# A nanobody against a Methanosalsum UspA domain protein

A tryptophan in a loop was the most distinctive residue of this site on the UspA domain protein from Methanosalsum. The site also took in a largely hydrophobic strand and helices rich in charged side chains. Every structure and binding outcome described here was computed, and none was measured.

Target sequence: MEKSFFKKIVIATDGSDNSKYAVETGIKIAGSMGASVDAVHVIHAAWETEVDSELRDEAEKIVGYVEEKGNKENVSVEGVILIGNPAEMLIDYAQKKDADLIVMGTKGMSGIKRFMLGSVAENVVRHSKKPVMVVPKI

Starting nanobody: QVQLVETGGGLVQAGGSLRLSCATSGFISNILREGWYRQAPGKERELVASIILGTTINYADSVKGRFTISRDNAKNTISLEMNSLKPDDTAVYYCNILDYGKRLTSNWGQGTQVTVSS

Predicted starting complex, target first:
Amino acid sequence: MEKSFFKKIVIATDGSDNSKYAVETGIKIAGSMGASVDAVHVIHAAWETEVDSELRDEAEKIVGYVEEKGNKENVSVEGVILIGNPAEMLIDYAQKKDADLIVMGTKGMSGIKRFMLGSVAENVVRHSKKPVMVVPKI
Amino acid sequence: QVQLVETGGGLVQAGGSLRLSCATSGFISNILREGWYRQAPGKERELVASIILGTTINYADSVKGRFTISRDNAKNTISLEMNSLKPDDTAVYYCNILDYGKRLTSNWGQGTQVTVSS
Repeated sequence: MEKSFFKKIVIATDGSDNSKYAVETGIKIAGSMGASVDAVHVIHAAWETEVDSELRDEAEKIVGYVEEKGNKENVSVEGVILIGNPAEMLIDYAQKKDADLIVMGTKGMSGIKRFMLGSVAENVVRHSKKPVMVVPKI
Repeated sequence: QVQLVETGGGLVQAGGSLRLSCATSGFISNILREGWYRQAPGKERELVASIILGTTINYADSVKGRFTISRDNAKNTISLEMNSLKPDDTAVYYCNILDYGKRLTSNWGQGTQVTVSS
């Protein structure tokens, strides 16, 4: 039985251009390590009754993009939609699933003269008990 | 599809106690949120207590210290212990489970009436 350091990778995505760089990097890492991927999108809402059909459809498209990318690279990707505070849900989900790595993007600035973390990435980095990889926009 | 059945409601004097139980049927592997809601006549449905991703427990301010939510994995039930009941606690109490995955699926019970008299 082969033992790999990375068996399960969580890729966090909000569908933005910034997150797409993290998706590409995370898929490549998963492919090289033989890991499976959970593509997690968190709808920022307290209750599912606050989430209309447009938000649900957009969330499905967001995670579907990662599933499609994984398929092209022969990486197993499962789309996962959560509702709640994005940082808290990502941390809790990664812990619950015993993920080996959380991969997420940054909140990039035009011109990209310095690395800038968004509030979600900052909170995940500060509070996650799992390794976190933050992928900048290039 | 998961089916939820509430039991334990009834009529109780103020200051009394009740235990609500929610039996779940079917296989449940991906629970995002499970808990209890209530709706009094003429009011909107409100959260009473919830368990998020099996770890984070939330209570409405109006029930903190008096109500306790728990899950029994062996019996596949969600319980609400209600102590120091007040007439304002009178409502229909609903069990809810929100599953996660590529689609979000909300499952509701039919509700059980709790009536607290003076």

Numbering runs sequentially along each chain, without an antibody scheme. In the starting model, binder R33, Y37 and L47 surrounded that tryptophan, target W47. CDR3 ran along the target's G79–I83 strand, while CDR2 met the helix carrying target M89, D92 and K96. All replacements were in the binder, and each variant was compared with the parent sequence, the best design up to that point.

## L53->Y and N96->T

With L53->Y and N96->T introduced, predicted affinity fell sharply. Binder L53, in CDR2, had rested against target D92 and K96, whereas N96, in CDR3, only grazed target E48. The variant could not be placed reliably, so its contacts offered no explanation.

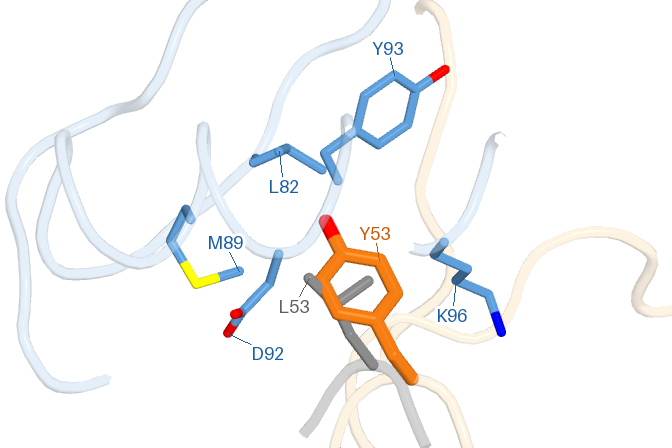
L53->Y near target M89, D92 and K96, with the old side chain gray, the new one orange and target residues blue. Only one of the repeated predictions is pictured each time, with dashes for its possible hydrogen bonds; some don't hold up in repeat predictions, and the text doesn't count them.

## L98->I and L104->T

In the variant with L98->I and L104->T, the binder's modelled hold was weaker. In CDR3, L98 had leaned on target E48, and L104 on target I81 and I83. No dependable pose emerged, but a small polar threonine may have covered those isoleucines less well.

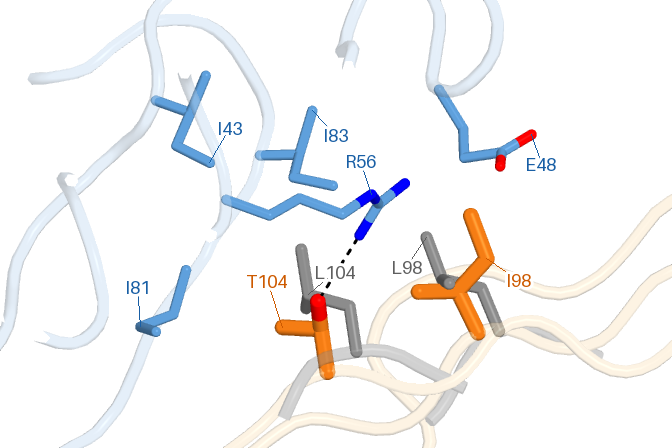
L98->I and L104->T near target E48, I81 and I83.

## Y100->W, L104->Y and S106->R

With Y100->W, L104->Y and S106->R in place, the binder plausibly bound much worse, according to the prediction. Binder Y100 had nestled among target V80, L82, Y93 and K97, hydrogen bonding to the lysine, and S106 had hydrogen bonded to target E48. All three CDR3 side chains grew, so crowding was possible, although the new arrangement was unresolved.

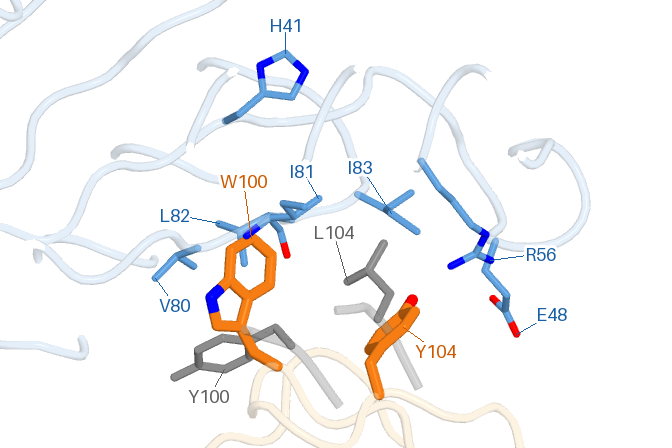
Y100->W and L104->Y, laid onto the parent's pose, near target V80, I81, L82 and I83.

## R33->W and S106->R

It seemed from the model that R33->W with S106->R was unfavorable to binding. Binder R33, in CDR1, had lain against target W47, hydrogen bonded to the A46 backbone and formed a salt bridge with E48. Tryptophan could not supply that charge, and the uncertain pose left open whether the new arginine compensated at all.

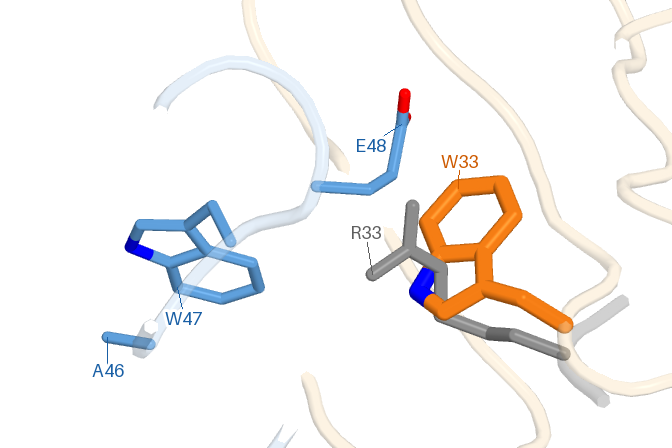
R33->W near target A46, W47 and E48.

## T55->S, L98->Q and L104->R

For T55->S, L98->Q and L104->R, the computed consequence was much poorer binding. Binder T55, in CDR2, had only brushed target D92. The other replacements exchanged interface leucines for polar side chains, including a charge where target I81 and I83 had met hydrocarbon. That mismatch was a possible cause, with no trustworthy structure to confirm it.

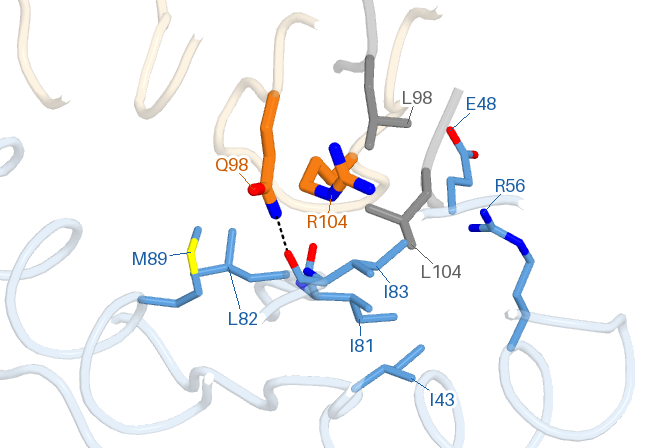
L98->Q and L104->R near target E48, R56, I81 and I83.

## N30->R and Y100->F

My read of the prediction for N30->R and Y100->F was a probable large loss in affinity. Binder N30, in CDR1, had sat at the fringe of target K97, where arginine might be repelled. Phenylalanine lacked the hydroxyl with which Y100 could hydrogen bond to that lysine. Either might have mattered, and the binding geometry was undetermined.

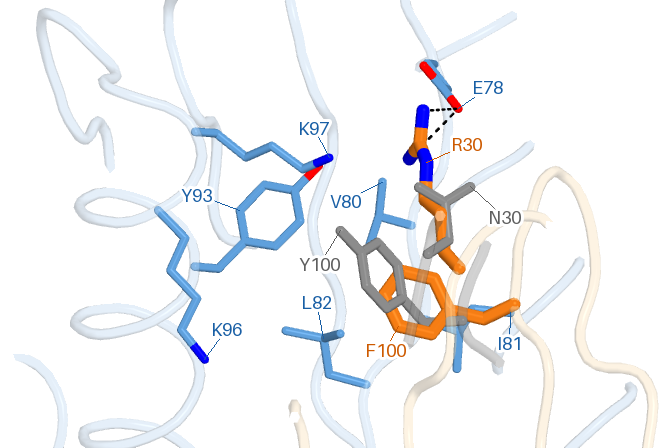
N30->R and Y100->F near target L82, Y93 and K97.

## L32->F and G101->R

Predicted affinity dropped steeply once L32->F and G101->R were introduced. Binder L32, in CDR1, had touched target L82, and G101, in CDR3, had made a backbone-to-backbone hydrogen bond with target I81. Glycine permits close approaches and unusual backbone angles, which arginine may have prevented. The model settled on no convincing placement.

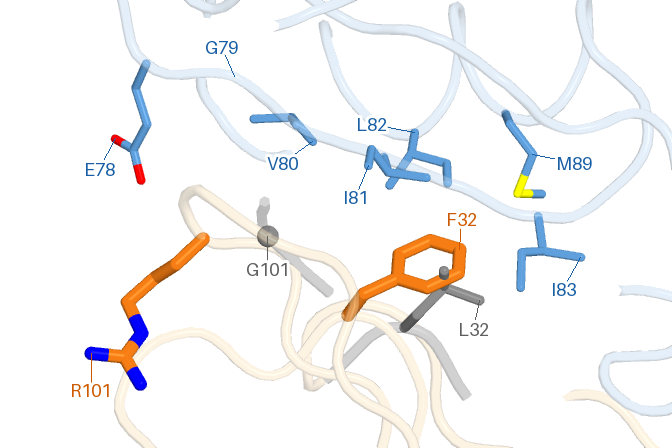
L32->F and G101->R near target I81, L82 and I83.

## Y100->F, G101->R and K102->R

The variant carrying Y100->F, G101->R and K102->R had a far weaker computed hold. Binder K102 had formed a salt bridge with target E67 and a backbone hydrogen bond with target G79. Arginine kept the charge, but the other replacements altered the adjoining strand-binding residues. Without a reliable pose, their effects could not be separated.

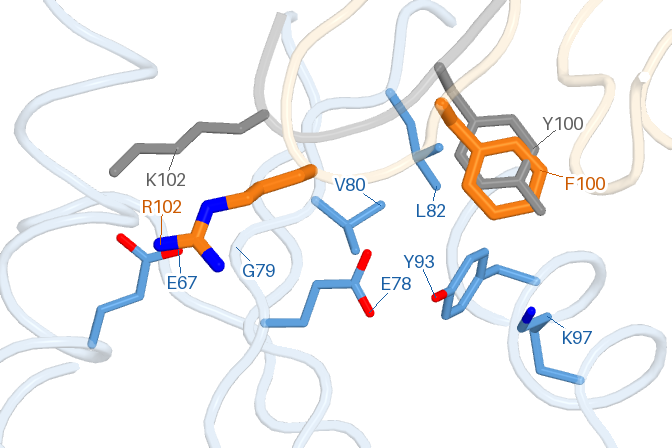
Y100->F and K102->R near target E67, G79, Y93 and K97.

## L32->E, I52->L and G101->Y

With L32->E, I52->L and G101->Y, the modelled binder plausibly bound far worse. Binder I52, in CDR2, had contacted target M89. Its replacement was conservative, whereas the others put a charge near target L82 and a ring on the former glycine. Those seemed likelier liabilities, though the complex was too uncertain to tell.

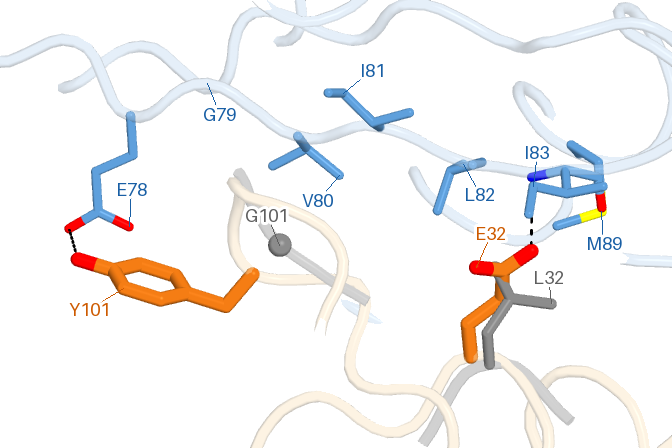
L32->E and G101->Y near target I81, L82 and M89.

## L32->M and L53->Y

L32->M together with L53->Y appeared strongly unfavorable to predicted binding. Both kept substantial nonpolar surface where leucines had met target L82, D92 and K96. No credible pose was obtained, and the old contacts did not explain the loss.

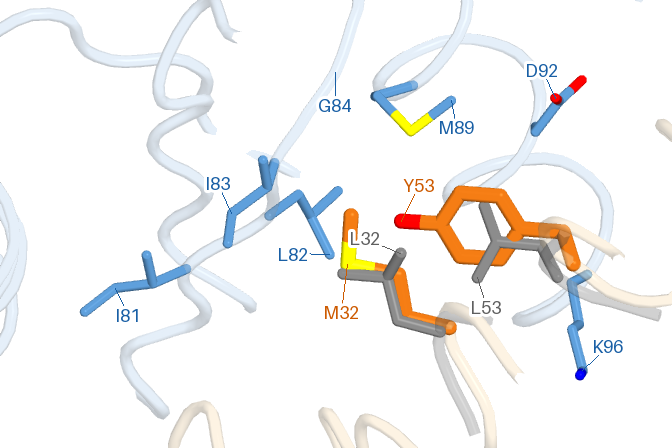
L32->M and L53->Y near target L82, M89, D92 and K96.

## L32->V, R33->W and S106->R

Under L32->V, R33->W and S106->R, computed binding worsened greatly. The last two had produced a more moderate loss by themselves, suggesting that valine added to it, perhaps by falling short of target L82. This variant also lacked a dependable placement, and the starting nanobody remained the parent sequence.

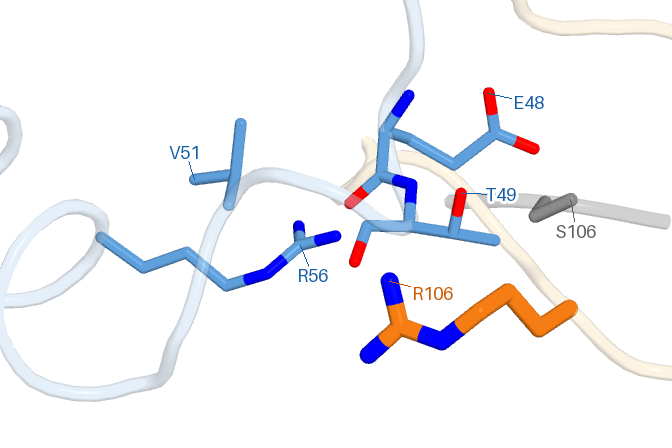
S106->R, laid onto the parent's pose, near target E48, T49 and R56.

## T56->R and K102->R

I read T56->R and K102->R as a probable gain in predicted affinity. Binder T56, in CDR2, had hardly reached target D92, but arginine formed a salt bridge with it and lay against target E88. Binder R102 kept the bridge to target E67 and rested on target V63 and G79, although its backbone bond to G79 was gone and binder Y100 slipped off target K97. Arginine's reach and broad charged tip presumably suited these acidic helices. Both replacements entered the parent sequence.

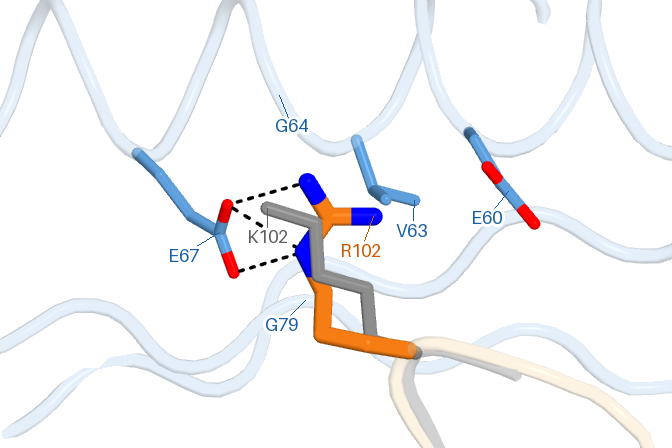
K102->R near target E60, V63, E67 and G79.

## L104->P and S106->G

With L104->P and S106->G introduced, predicted affinity rose. Proline preserved the contacts with target I81 and I83 and added a backbone hydrogen bond to target R56. Binder position 106 only skimmed target E48, both before and after.

Elsewhere, binder L32 gained contact with target M89, L98 with target I83, and W108 with target W47, while binder I52 left target M89 and R102 left target V63. A rigid proline near a flexible glycine may have reseated CDR3. The pair was carried forward.

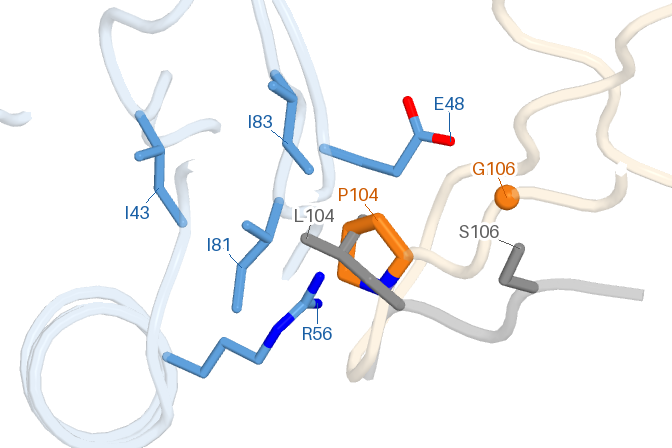
L104->P and S106->G near target E48, R56, I81 and I83.

## R33->N, G101->W and R102->N

In the variant with R33->N, G101->W and R102->N, the expected hold was much weaker. The asparagines removed the charges that had paired with target E48 and E67, and tryptophan added bulk where the binder's backbone met target I81. Any of these could have contributed, as the new contacts were unresolved.

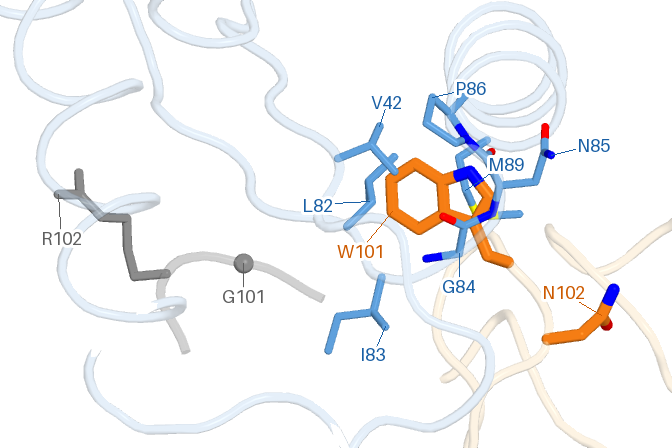
G101->W and R102->N, laid onto the parent's pose, with target L82, I83 and M89.

## L32->N, L53->F and R56->T

With L32->N, L53->F and R56->T in place, the prediction was that the binder plausibly bound better. Binder N32 traded nonpolar contacts with target L82 and M89 for a hydrogen bond to the target I83 backbone. Binder F53 kept leucine's contacts with target D92, Y93 and K96 and extended to L82 and M89, apparently covering what L32 had vacated.

Restoring binder T56 gave up salt bridges to target E88 and D92, so these were dispensable in this combination. The variant became the parent sequence.

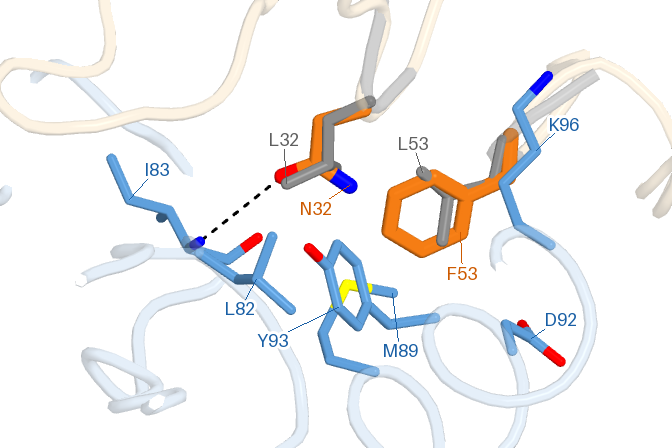
L32->N and L53->F near target L82, I83, M89 and Y93.

## N32->M, G101->Y and R103->Y

N32->M, G101->Y and R103->Y seemed highly unfavorable to modelled binding. Methionine touched target L82, I83 and M89 but lost the hydrogen bond to the I83 backbone. Binder Y101 bonded to target E78 in place of the backbone pairing with I81. Binder Y103, in CDR3, stayed against target R56 but lost the salt bridge to E60. Binder Y100 and R102 also drew away from target K97 and G79, respectively. The new contacts apparently could not make up for the lost polar ones.

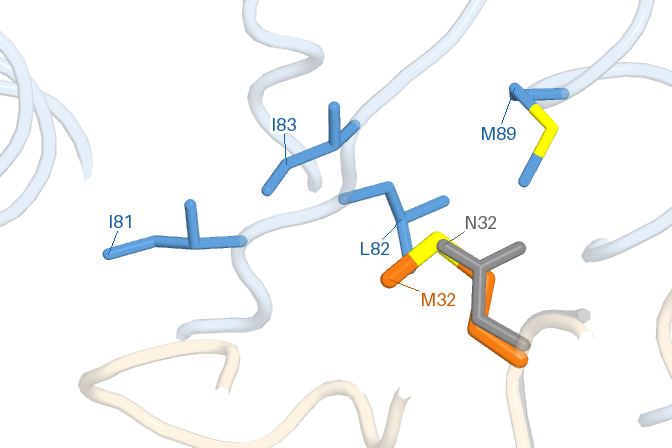
N32->M near target I81, L82, I83 and M89.

## F53->Y and G101->A

The computed consequence of F53->Y and G101->A was a severe decline in binding. One added a hydroxyl to the ring lying by target L82 and M89, and the other added a methyl group beside target I81. Either spot may have had little spare room, but no reliable pose showed which.

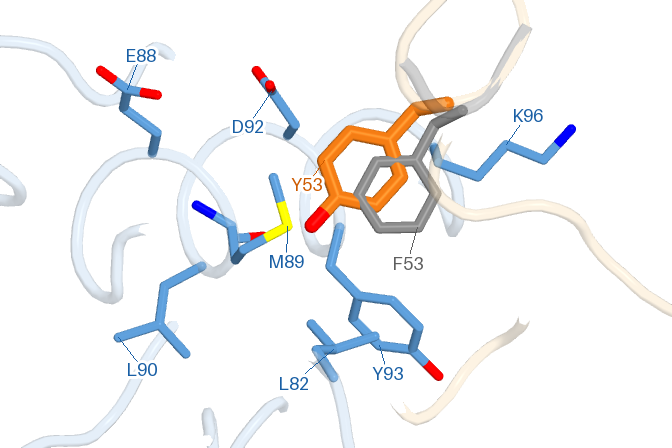
F53->Y, laid onto the parent's pose, near target L82, M89, D92 and Y93.

## P104->Q and G106->F

My reading of the model for P104->Q and G106->F was a probable large loss in affinity. Glutamine removed the proline ring from target I81 and I83, and phenylalanine added bulk near target E48. The CDR3 shape may have been disturbed, though the variant's placement was uncertain. The parent sequence was retained.

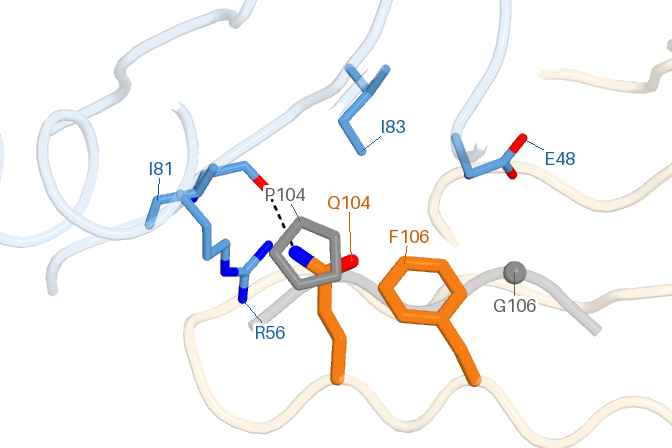
P104->Q and G106->F near target E48, R56, I81 and I83.

## The resulting design and what the site favored

The best design overall carried L32->N, L53->F, K102->R, L104->P and S106->G. Its predicted binding was far better than that of the starting nanobody, and its interface was modelled with moderate confidence.

Final nanobody: QVQLVETGGGLVQAGGSLRLSCATSGFISNINREGWYRQAPGKERELVASIIFGTTINYADSVKGRFTISRDNAKNTISLEMNSLKPDDTAVYYCNILDYGRRPTGNWGQGTQVTVSS

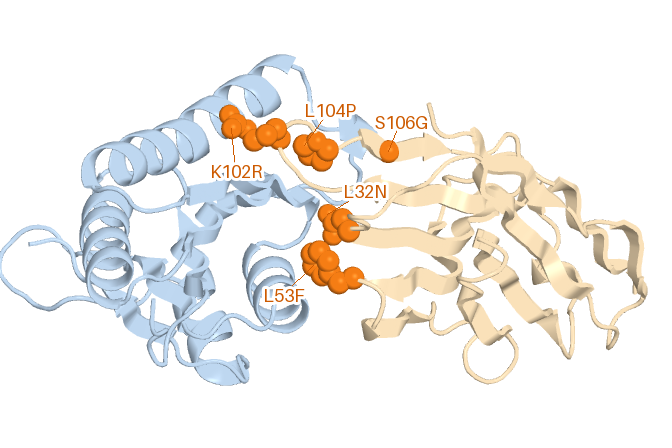
The whole final complex, with the target pale blue, the binder pale orange and side chains that differ from the start as orange spheres.

The predictions favored a close fit along the target's strand. Binder G101 paired with the I81 backbone, N32 hydrogen bonded to the I83 backbone, and compact P104 covered both isoleucines, accompanied by a small G106. Aromatic rings suited the surface between strand and helix, with binder F53 over target L82, M89 and Y93, and Y100 among target V80, L82, Y93 and K97.

Around that core, the models favored positive charge at binder 102 and 103, facing target E60 and E67. At the loop, binder R33 held the target A46 backbone, L98 lay against target E48, and framework Y37 and W108 flanked target W47.

The predictions argued against replacing binder G101, Y100 or R33, against tyrosine at 53, against polar side chains at 104 and against bulk at 106. Because replacements always came in groups, these preferences were inferred from combinations and remain tentative for any single position.